# A nanobody against isopentenyl-diphosphate delta-isomerase

An aspartate sits on a helix of bacterial isopentenyl-diphosphate delta-isomerase, its negative charge set among leucines and arginines. This surface and a neighbouring strand form the site for a nanobody binder. All structures and binding outcomes here come from computer prediction, not measurement.

Target: MHDSIVPSELPVDTDEIVLVDEFDRPVGYSSKLPPHQDGGRLHRAFSVFLFDSQGRVLLQQRAAEKYHFGGLWTNACCSHPRRDQPVAEAARARLRYELGIDLPLRPLFSFIYRAEDPESGLTEHELDHIFIGDFDGTPQPRRTEVADWEWADPQALLRDILRRPGRYTPWFRLVLDRVLSEFACRRK

Starting nanobody: QVQLVESGGGLVQAGGSLRLACIASGRTFDIFTMAWFRQAPGKEREFVAAIFWGGGVTYYGESVKGRFTISRDNAKNTVYLQMNRLKPEDTAVYFCAAESPSQVVFNGNFIFGFWGQGTQVTVSS

Co-folded model of the target and the binder:
Amino acid sequence: MHDSIVPSELPVDTDEIVLVDEFDRPVGYSSKLPPHQDGGRLHRAFSVFLFDSQGRVLLQQRAAEKYHFGGLWTNACCSHPRRDQPVAEAARARLRYELGIDLPLRPLFSFIYRAEDPESGLTEHELDHIFIGDFDGTPQPRRTEVADWEWADPQALLRDILRRPGRYTPWFRLVLDRVLSEFACRRK
Amino acid sequence: QVQLVESGGGLVQAGGSLRLACIASGRTFDIFTMAWFRQAPGKEREFVAAIFWGGGVTYYGESVKGRFTISRDNAKNTVYLQMNRLKPEDTAVYFCAAESPSQVVFNGNFIFGFWGQGTQVTVSS
């Protein structure tokens, strides 16, 4: 299939990511790898959490071939918006790409984290926008991105994270409790 | 950049109770998971209890289940360990530990990057 020529009025459709300050203001743009080197540069990201009508949370297992944290379990999907791409649109598009799910997402909050991976030598340093959505179906995983998926009971999941933290991505482990606390109030 | 200071240790008779506190200072707004560990002389450090930021989910080591309760007060940046029905084998230095989003070193099983100096608990028969 031919790659289309990117129109001059649209953002470049590359793996370019947005470098930000702590207030989510753009300060530069970079290809994907350099911000993960040299202690990590702060860049914009998103994470999507999906819940079913029973209150279970959708997990994915990252494909082993992903350049960092491959094989670990995490939220429904996460990635980076491109230059000038609204983060909510990026989140929805990525969810469709990785899991074949297209549904409305709601912003919940954002947070900054920095996590070193001594195995790969890379560092994640992200201003991470958290989105939530409701989904009762079956995902259609893209196998180059997603090795497996499952629905998990939130309480059992939090206990497993404490028992076996190395099974989960660092951002997922850090943020899940806050996501559940804020989301649980809305399901009453 | 995060400092943890334990208090509340001391000498107590078997069957008695103590309450440990761990006060966090520095960049505490983003302290997430906190835990207690203990180390008796000549033994490896043992996990005691852990608690998530929200305080609703806890996890305990087998040797302390049902006797110890971990809790936290985020307004005071403090985590507590209530120790009841103490036994001589609970004698150890007790350490507080914390995980912060601003400084995570991920190596599979190691999630606590900040540690206190420890407080001695001695349980006499």

Numbering runs sequentially along each chain, without an antibody scheme. The binder's CDR2 loop lies against the target's Leu158, Leu162 and Asp177, while CDR3 pairs with the strand at Arg114 and Glu116. Each candidate is built from, and compared with, the best so far: the working design.

## Gln103→Arg

The binder's Gln103, in CDR3, grazes target Arg114. The swap is expected to enhance affinity and is kept. Arginine also brushes target Glu116, although binder Gly108 loses its backbone hydrogen bond to target Gly166. Charge attraction may help, but such light contacts explain little.

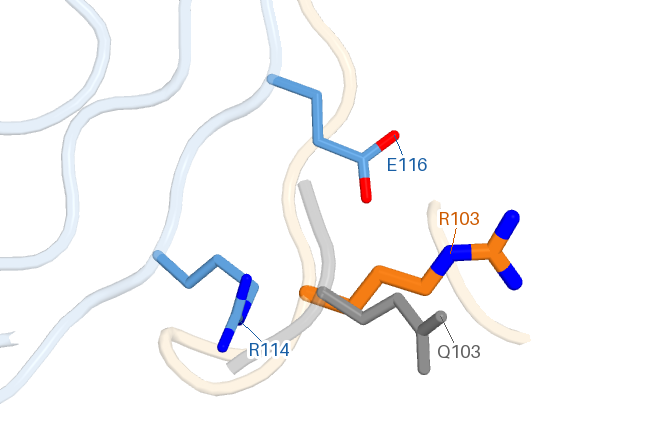
Gln103→Arg near target Arg114 and Glu116, with the old side chain gray, the new one orange and target residues blue. These views use one predicted model apiece and draw its polar contacts as dashes; the text goes by what most predictions agree on, which may be fewer bonds.

## Gly54→Ile

In CDR2, Gly54 makes only glancing contact with target Asp177. A large enhancement of affinity is expected, and isoleucine joins the working design. Its backbone hydrogen-bonds to Asp177 and its side chain rests on target Arg178, probably covering the arginine's nonpolar stem as glycine cannot.

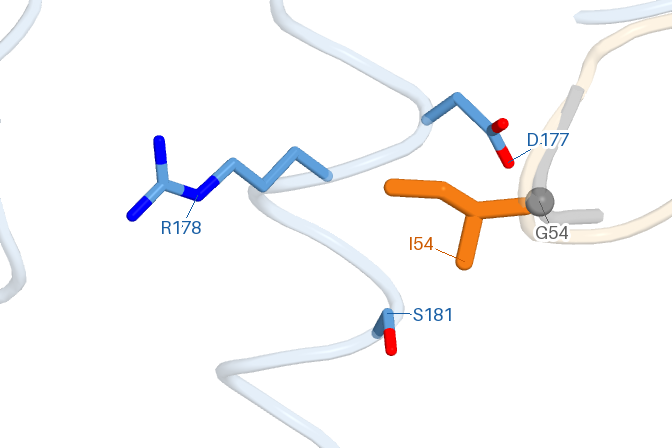
Gly54→Ile beside target Asp177, Arg178 and Ser181.

## Phe32→Tyr + Ile111→Asp

Phe32 in CDR1 lies against target Phe111 and Leu174; the binder's Ile111, in CDR3, skims target Arg173. Together the swaps are expected to enhance affinity, so both carry forward. Tyr32 contacts Leu174 and Val175 on the target, while Asp111 finds no lasting partner. Neither swap can be credited alone.

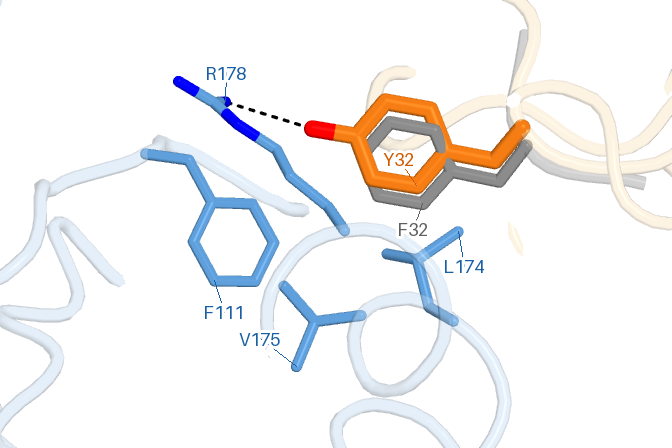
Phe32→Tyr with target Phe111, Leu174, Val175 and Arg178.

## Pro101→Arg

CDR3's Pro101 nestles against target Phe111, Tyr113 and Leu174, with a backbone hydrogen bond to Arg114. This candidate is expected to reduce affinity and is dropped. Arginine retains the bond and Tyr113 but loses Phe111 and Leu174, suggesting that a compact nonpolar ring better suits this hydrophobic patch.

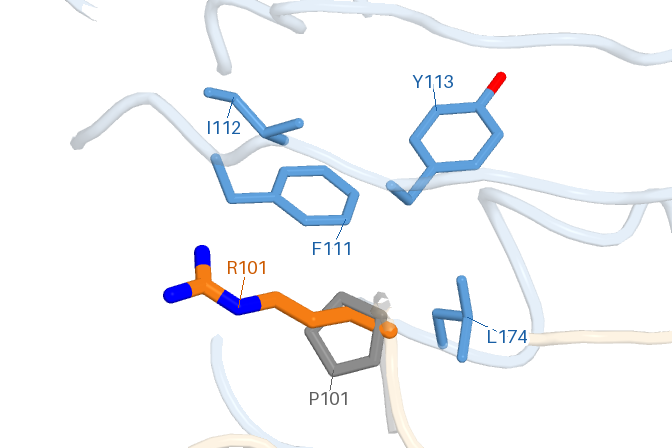
Pro101→Arg with target Phe111, Ile112, Tyr113 and Leu174.

## Tyr59→Arg

Tyr59 in CDR2 lies across target Leu162 and Arg163. Arginine is expected to reduce affinity sharply, so tyrosine stays. The new residue makes no stable contact, and binder Val104 loses its backbone bond to target Arg114. Lost ring packing and repulsion from Arg163 are plausible causes.

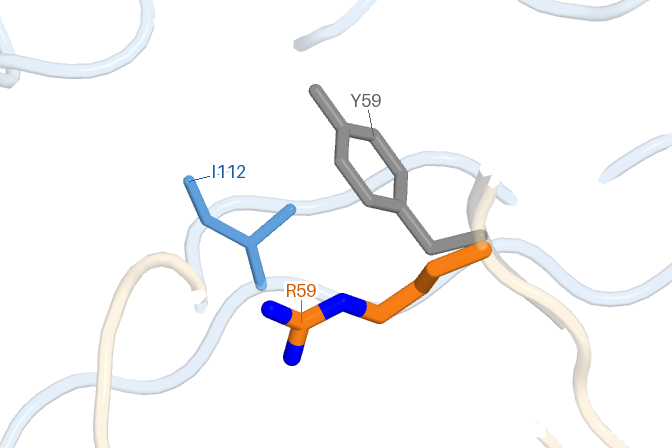
Tyr59→Arg, with the old binder laid onto the new pose and target Ile112 drawn.

## Gly55→Ser + Val104→Ala

Gly55 in CDR2 hydrogen-bonds through its backbone to target Asp177. Val104 in CDR3 forms backbone bonds with target Arg114 and Glu116 and touches Ala115 and Leu174. Affinity is expected to stay about level, and neither swap is adopted. Serine adds a hydrogen bond to Asp177, while alanine preserves valine's contacts, suggesting that position 104 works largely through its backbone.

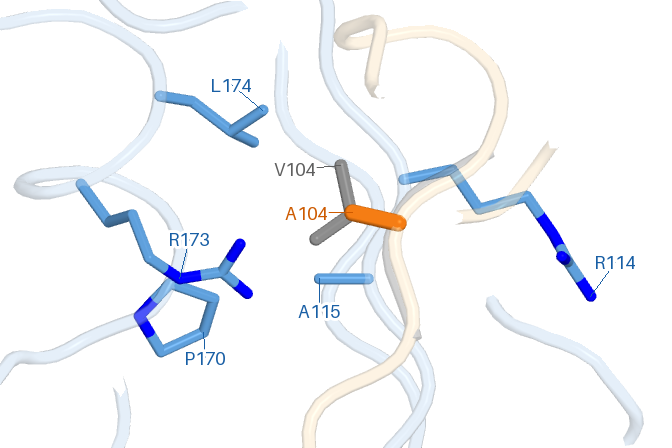
Val104→Ala with target Arg114, Ala115, Pro170, Arg173 and Leu174.

## Phe52→Asp

CDR2's Phe52 sits among target Leu158, Ile161, Leu162 and Asp177. The swap is expected to reduce affinity greatly and is discarded. No reliable binding arrangement emerges. Aspartate would probably bury a charge in a hydrophobic hollow, next to the like-charged Asp177.

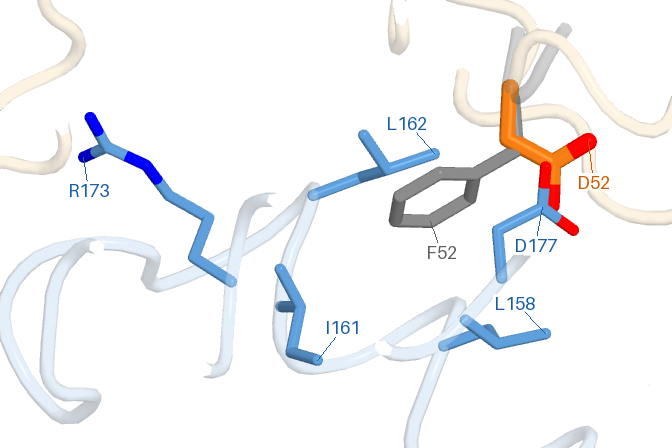
Phe52→Asp laid onto the earlier pose, with target Leu158, Ile161, Leu162, Arg173 and Asp177.

## Val57→Leu + Tyr59→Ala

In CDR2, Val57 touches target Leu158 and Arg159, and Tyr59 covers Leu162 and Arg163. The pair is expected to reduce affinity substantially and is set aside. Leucine additionally reaches target Gln155, and binder Arg103 gains a salt bridge to target Glu116, but alanine keeps only Leu162. The missing ring is a likely culprit, though leucine may share the blame.

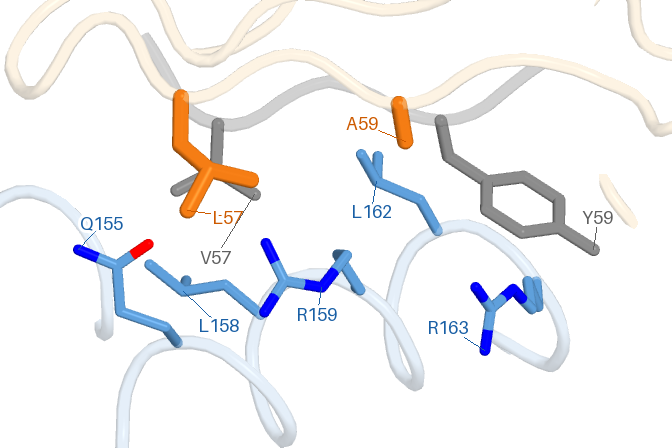
Val57→Leu + Tyr59→Ala with target Gln155, Leu158, Arg159, Leu162 and Arg163.

## Phe52→Trp

Here a larger ring replaces Phe52 against target Leu158, Ile161, Leu162 and Asp177. Expected affinity is reduced, so phenylalanine remains. Tryptophan keeps those neighbours, reaches target Arg173 and hydrogen-bonds to the Leu158 backbone. The added contacts do not explain the loss; the ring may fit less comfortably.

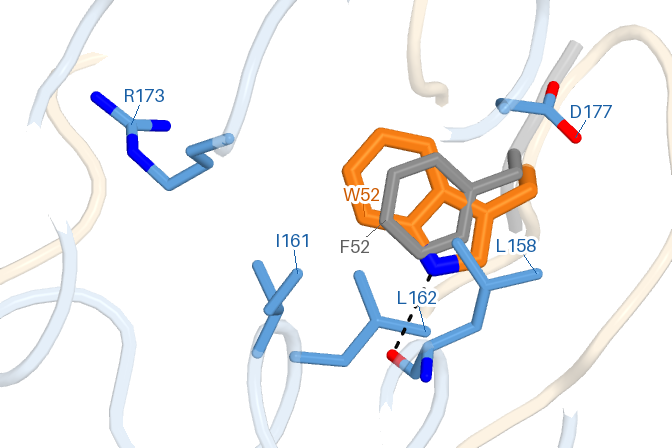
Phe52→Trp with target Leu158, Ile161, Leu162, Arg173 and Asp177.

## Glu99→Gln + Phe110→Gly

In CDR3, Glu99 forms a salt bridge with target Arg173 and touches Leu174, while Phe110 rests on Leu162 and Pro165. A steep reduction in affinity is expected, and the working design stands. Gln99 only brushes Leu174 and Gly110 only Pro165. Binder Asp111 takes over the salt bridge, so lost aromatic packing may be the greater cost.

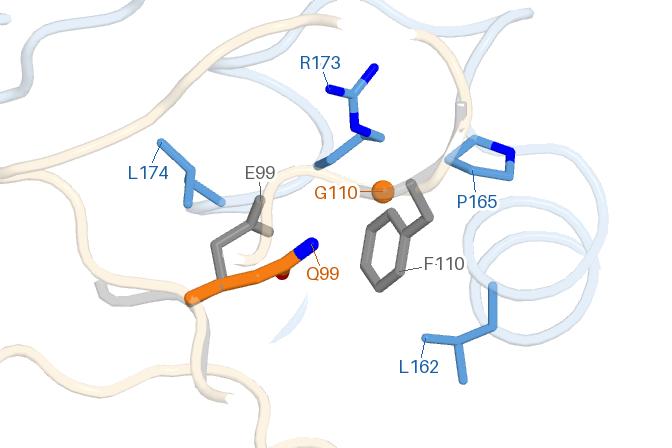
Glu99→Gln + Phe110→Gly with target Leu162, Pro165, Arg173 and Leu174.

## Tyr59→Asp

An acid replaces the Tyr59 ring over target Leu162 and Arg163. It is expected to reduce affinity and is not kept. Aspartate still touches Leu162 and forms a salt bridge with Arg163, but binder Lys65 now approaches that like-charged arginine, and binder Phe110 leaves Leu162. Opposite charge seems less costly here than like charge, without replacing the ring.

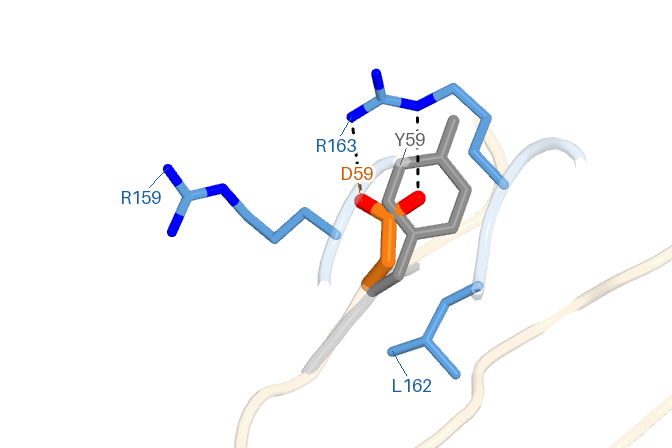
Tyr59→Asp with target Arg159, Leu162 and Arg163.

## Tyr32→Phe + Phe110→Tyr

Tyr32, against target Leu174 and Val175, gives up a hydroxyl; Phe110, against Leu162 and Pro165, acquires one. The candidate is expected to reduce affinity severely and is rejected. The complex has no dependable predicted arrangement. Earlier designs dock with Phe32, which casts suspicion on a polar group at position 110, but the swaps are not separated.

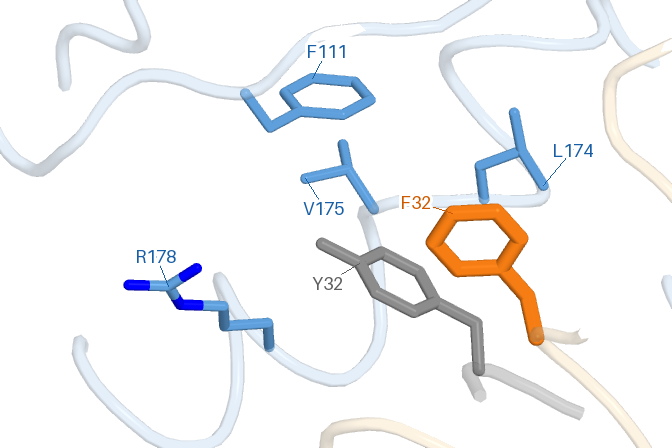
Tyr32→Phe with target Phe111, Leu174, Val175 and Arg178.

## Val104→Pro

Val104 pairs its backbone with target Arg114 and Glu116. With proline, expected affinity is much reduced, so valine is retained. The binder shifts, Pro104 meets target Arg167 instead, and binder Pro101 also loses its bond to Arg114. Unlike valine or alanine, proline has no backbone NH, which probably breaks the strand pairing.

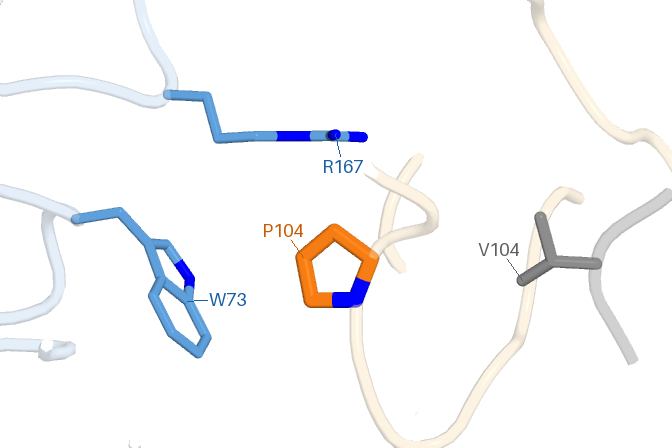
Val104→Pro, with the old binder laid onto the new pose and target Trp73 and Arg167 drawn.

## Gly55→Ser + Glu99→Gln

Gly55 bonds to target Asp177, and Glu99 pairs with Arg173 beside Leu174. These swaps are expected to leave affinity essentially unchanged and are not carried forward. Serine again adds a bond to Asp177, and glutamine keeps Leu174. Binder Asp111 and Arg103 form salt bridges with target Arg173 and Glu116, respectively. Glu99's charge thus appears replaceable, pointing further to Phe110→Gly as the cause of the earlier loss.

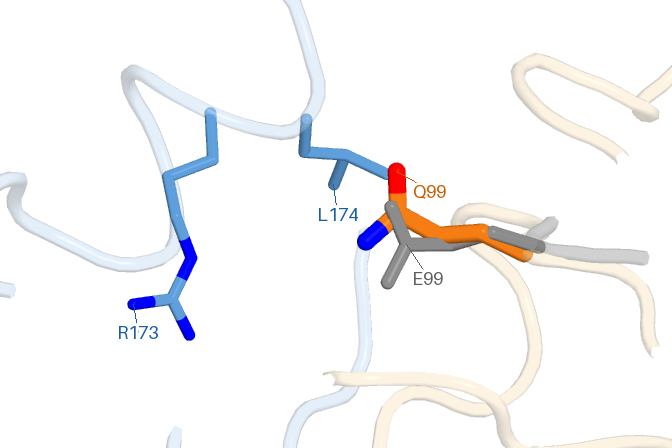
Glu99→Gln with target Arg173 and Leu174.

## Phe52→Gln

Glutamine brings a neutral amide to Phe52's place among target Leu158, Ile161, Leu162 and Asp177. It is expected to reduce affinity heavily and goes no further. No convincing complex is predicted, suggesting that even an uncharged polar side chain cannot stand in for the ring.

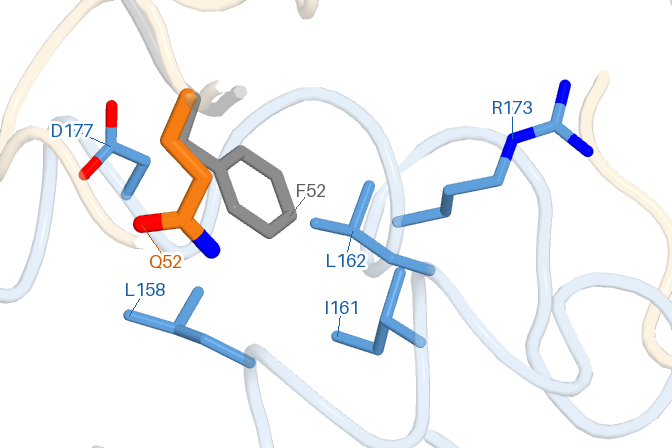
Phe52→Gln laid onto the earlier pose, with target Leu158, Ile161, Leu162, Arg173 and Asp177.

## Ile54→Asp + Thr58→Gln

In CDR2, Ile54 engages target Asp177 and Arg178, while Thr58 lightly touches Arg159 and Leu162. A major reduction in affinity is expected, and both swaps are dropped. The binder's placement becomes uncertain. Aspartate may sacrifice nonpolar packing and repel Asp177, although glutamine's part is unresolved.

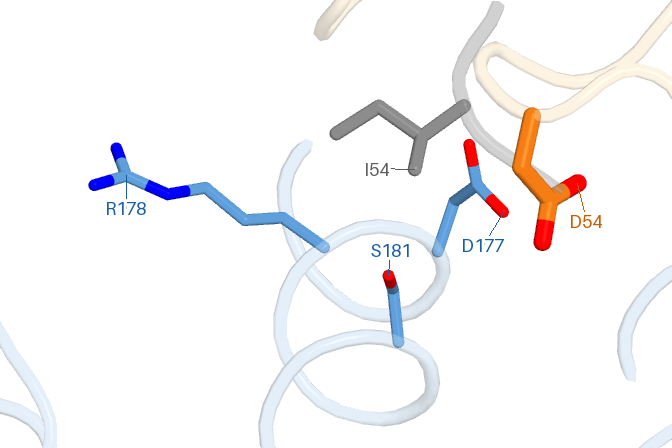
Ile54→Asp laid onto the earlier pose, with target Asp177, Arg178 and Ser181.

## Phe52→Leu

Leucine offers a nonpolar, branched alternative to Phe52 against target Leu158, Ile161, Leu162 and Asp177. The swap is expected to reduce affinity strongly, and phenylalanine stays. The binder moves, Leu52 holds no consistent contact, and binder Ala50 leaves Leu162. Hydrophobicity alone seems insufficient without the ring's size and flat shape.

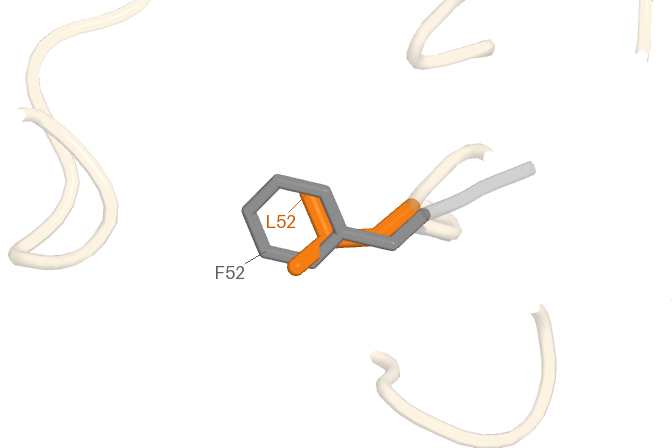
Phe52→Leu, with the old binder laid onto the new pose and no target residue close enough to draw.

## Phe106→Ile + Phe112→Tyr

CDR3's Phe106 contacts target Phe69, Leu72, Gly166 and Pro170, with a backbone bond to Glu116; binder Phe112 has no regular partner. Little change in affinity is expected, so the working design is unaltered. Isoleucine retains Phe69, Pro170 and the bond, trading Leu72 and Gly166 for packing along target residues 115–117. Tyr112 remains unengaged. Position 106 apparently accepts another hydrophobic shape.

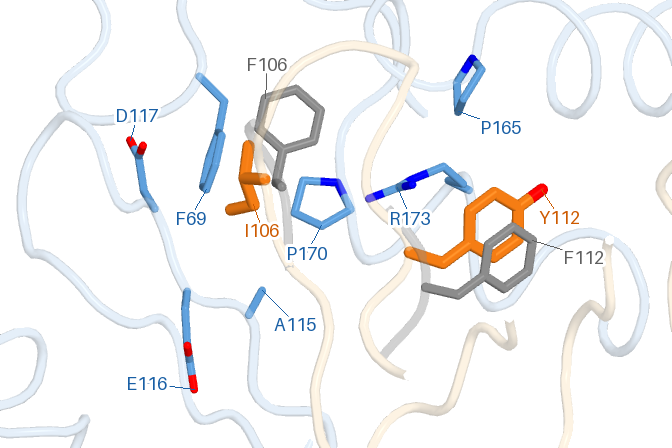
Phe106→Ile + Phe112→Tyr with target Phe69, Ala115, Glu116, Asp117, Pro165, Pro170 and Arg173.

## The resulting design

The best design carries Phe32→Tyr + Gly54→Ile + Gln103→Arg + Ile111→Asp. Its interface is confidently predicted, and the swaps together are expected to enhance affinity greatly over the start.

Final nanobody: QVQLVESGGGLVQAGGSLRLACIASGRTFDIYTMAWFRQAPGKEREFVAAIFWIGGVTYYGESVKGRFTISRDNAKNTVYLQMNRLKPEDTAVYFCAAESPSRVVFNGNFDFGFWGQGTQVTVSS

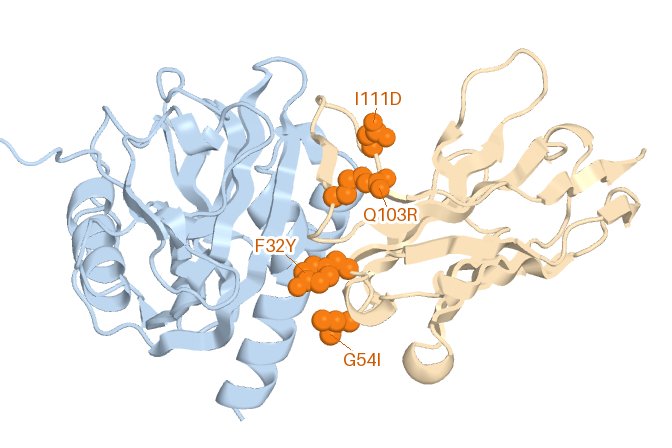
The final complex, with the target pale blue, the binder pale orange and side chains that differ from the start as orange spheres.

## What this target wants

On the target's helices, the predictions favor nonpolar packing: binder Phe52 against Leu158, Ile161 and Leu162, Tyr59 across Leu162 and Arg163, and Ile54 on Arg178. Less directly, they support binder Phe110 over Leu162 and Pro165, and Tyr32 together with Asp111.

Along the target's strand, they favor binder Pro101, a backbone at 104 that can bond to Arg114 and Glu116, and arginine at 103. A hydrophobic side chain suits binder position 106, and an acid at either 99 or 111 can serve target Arg173.

They disfavor polar, smaller or larger replacements for binder Phe52, charge in place of Tyr59, arginine at 101, proline at 104 and probably an acid at 54. Added hydrogen bonds and salt bridges do not appear to make up for a well-fitted aromatic ring.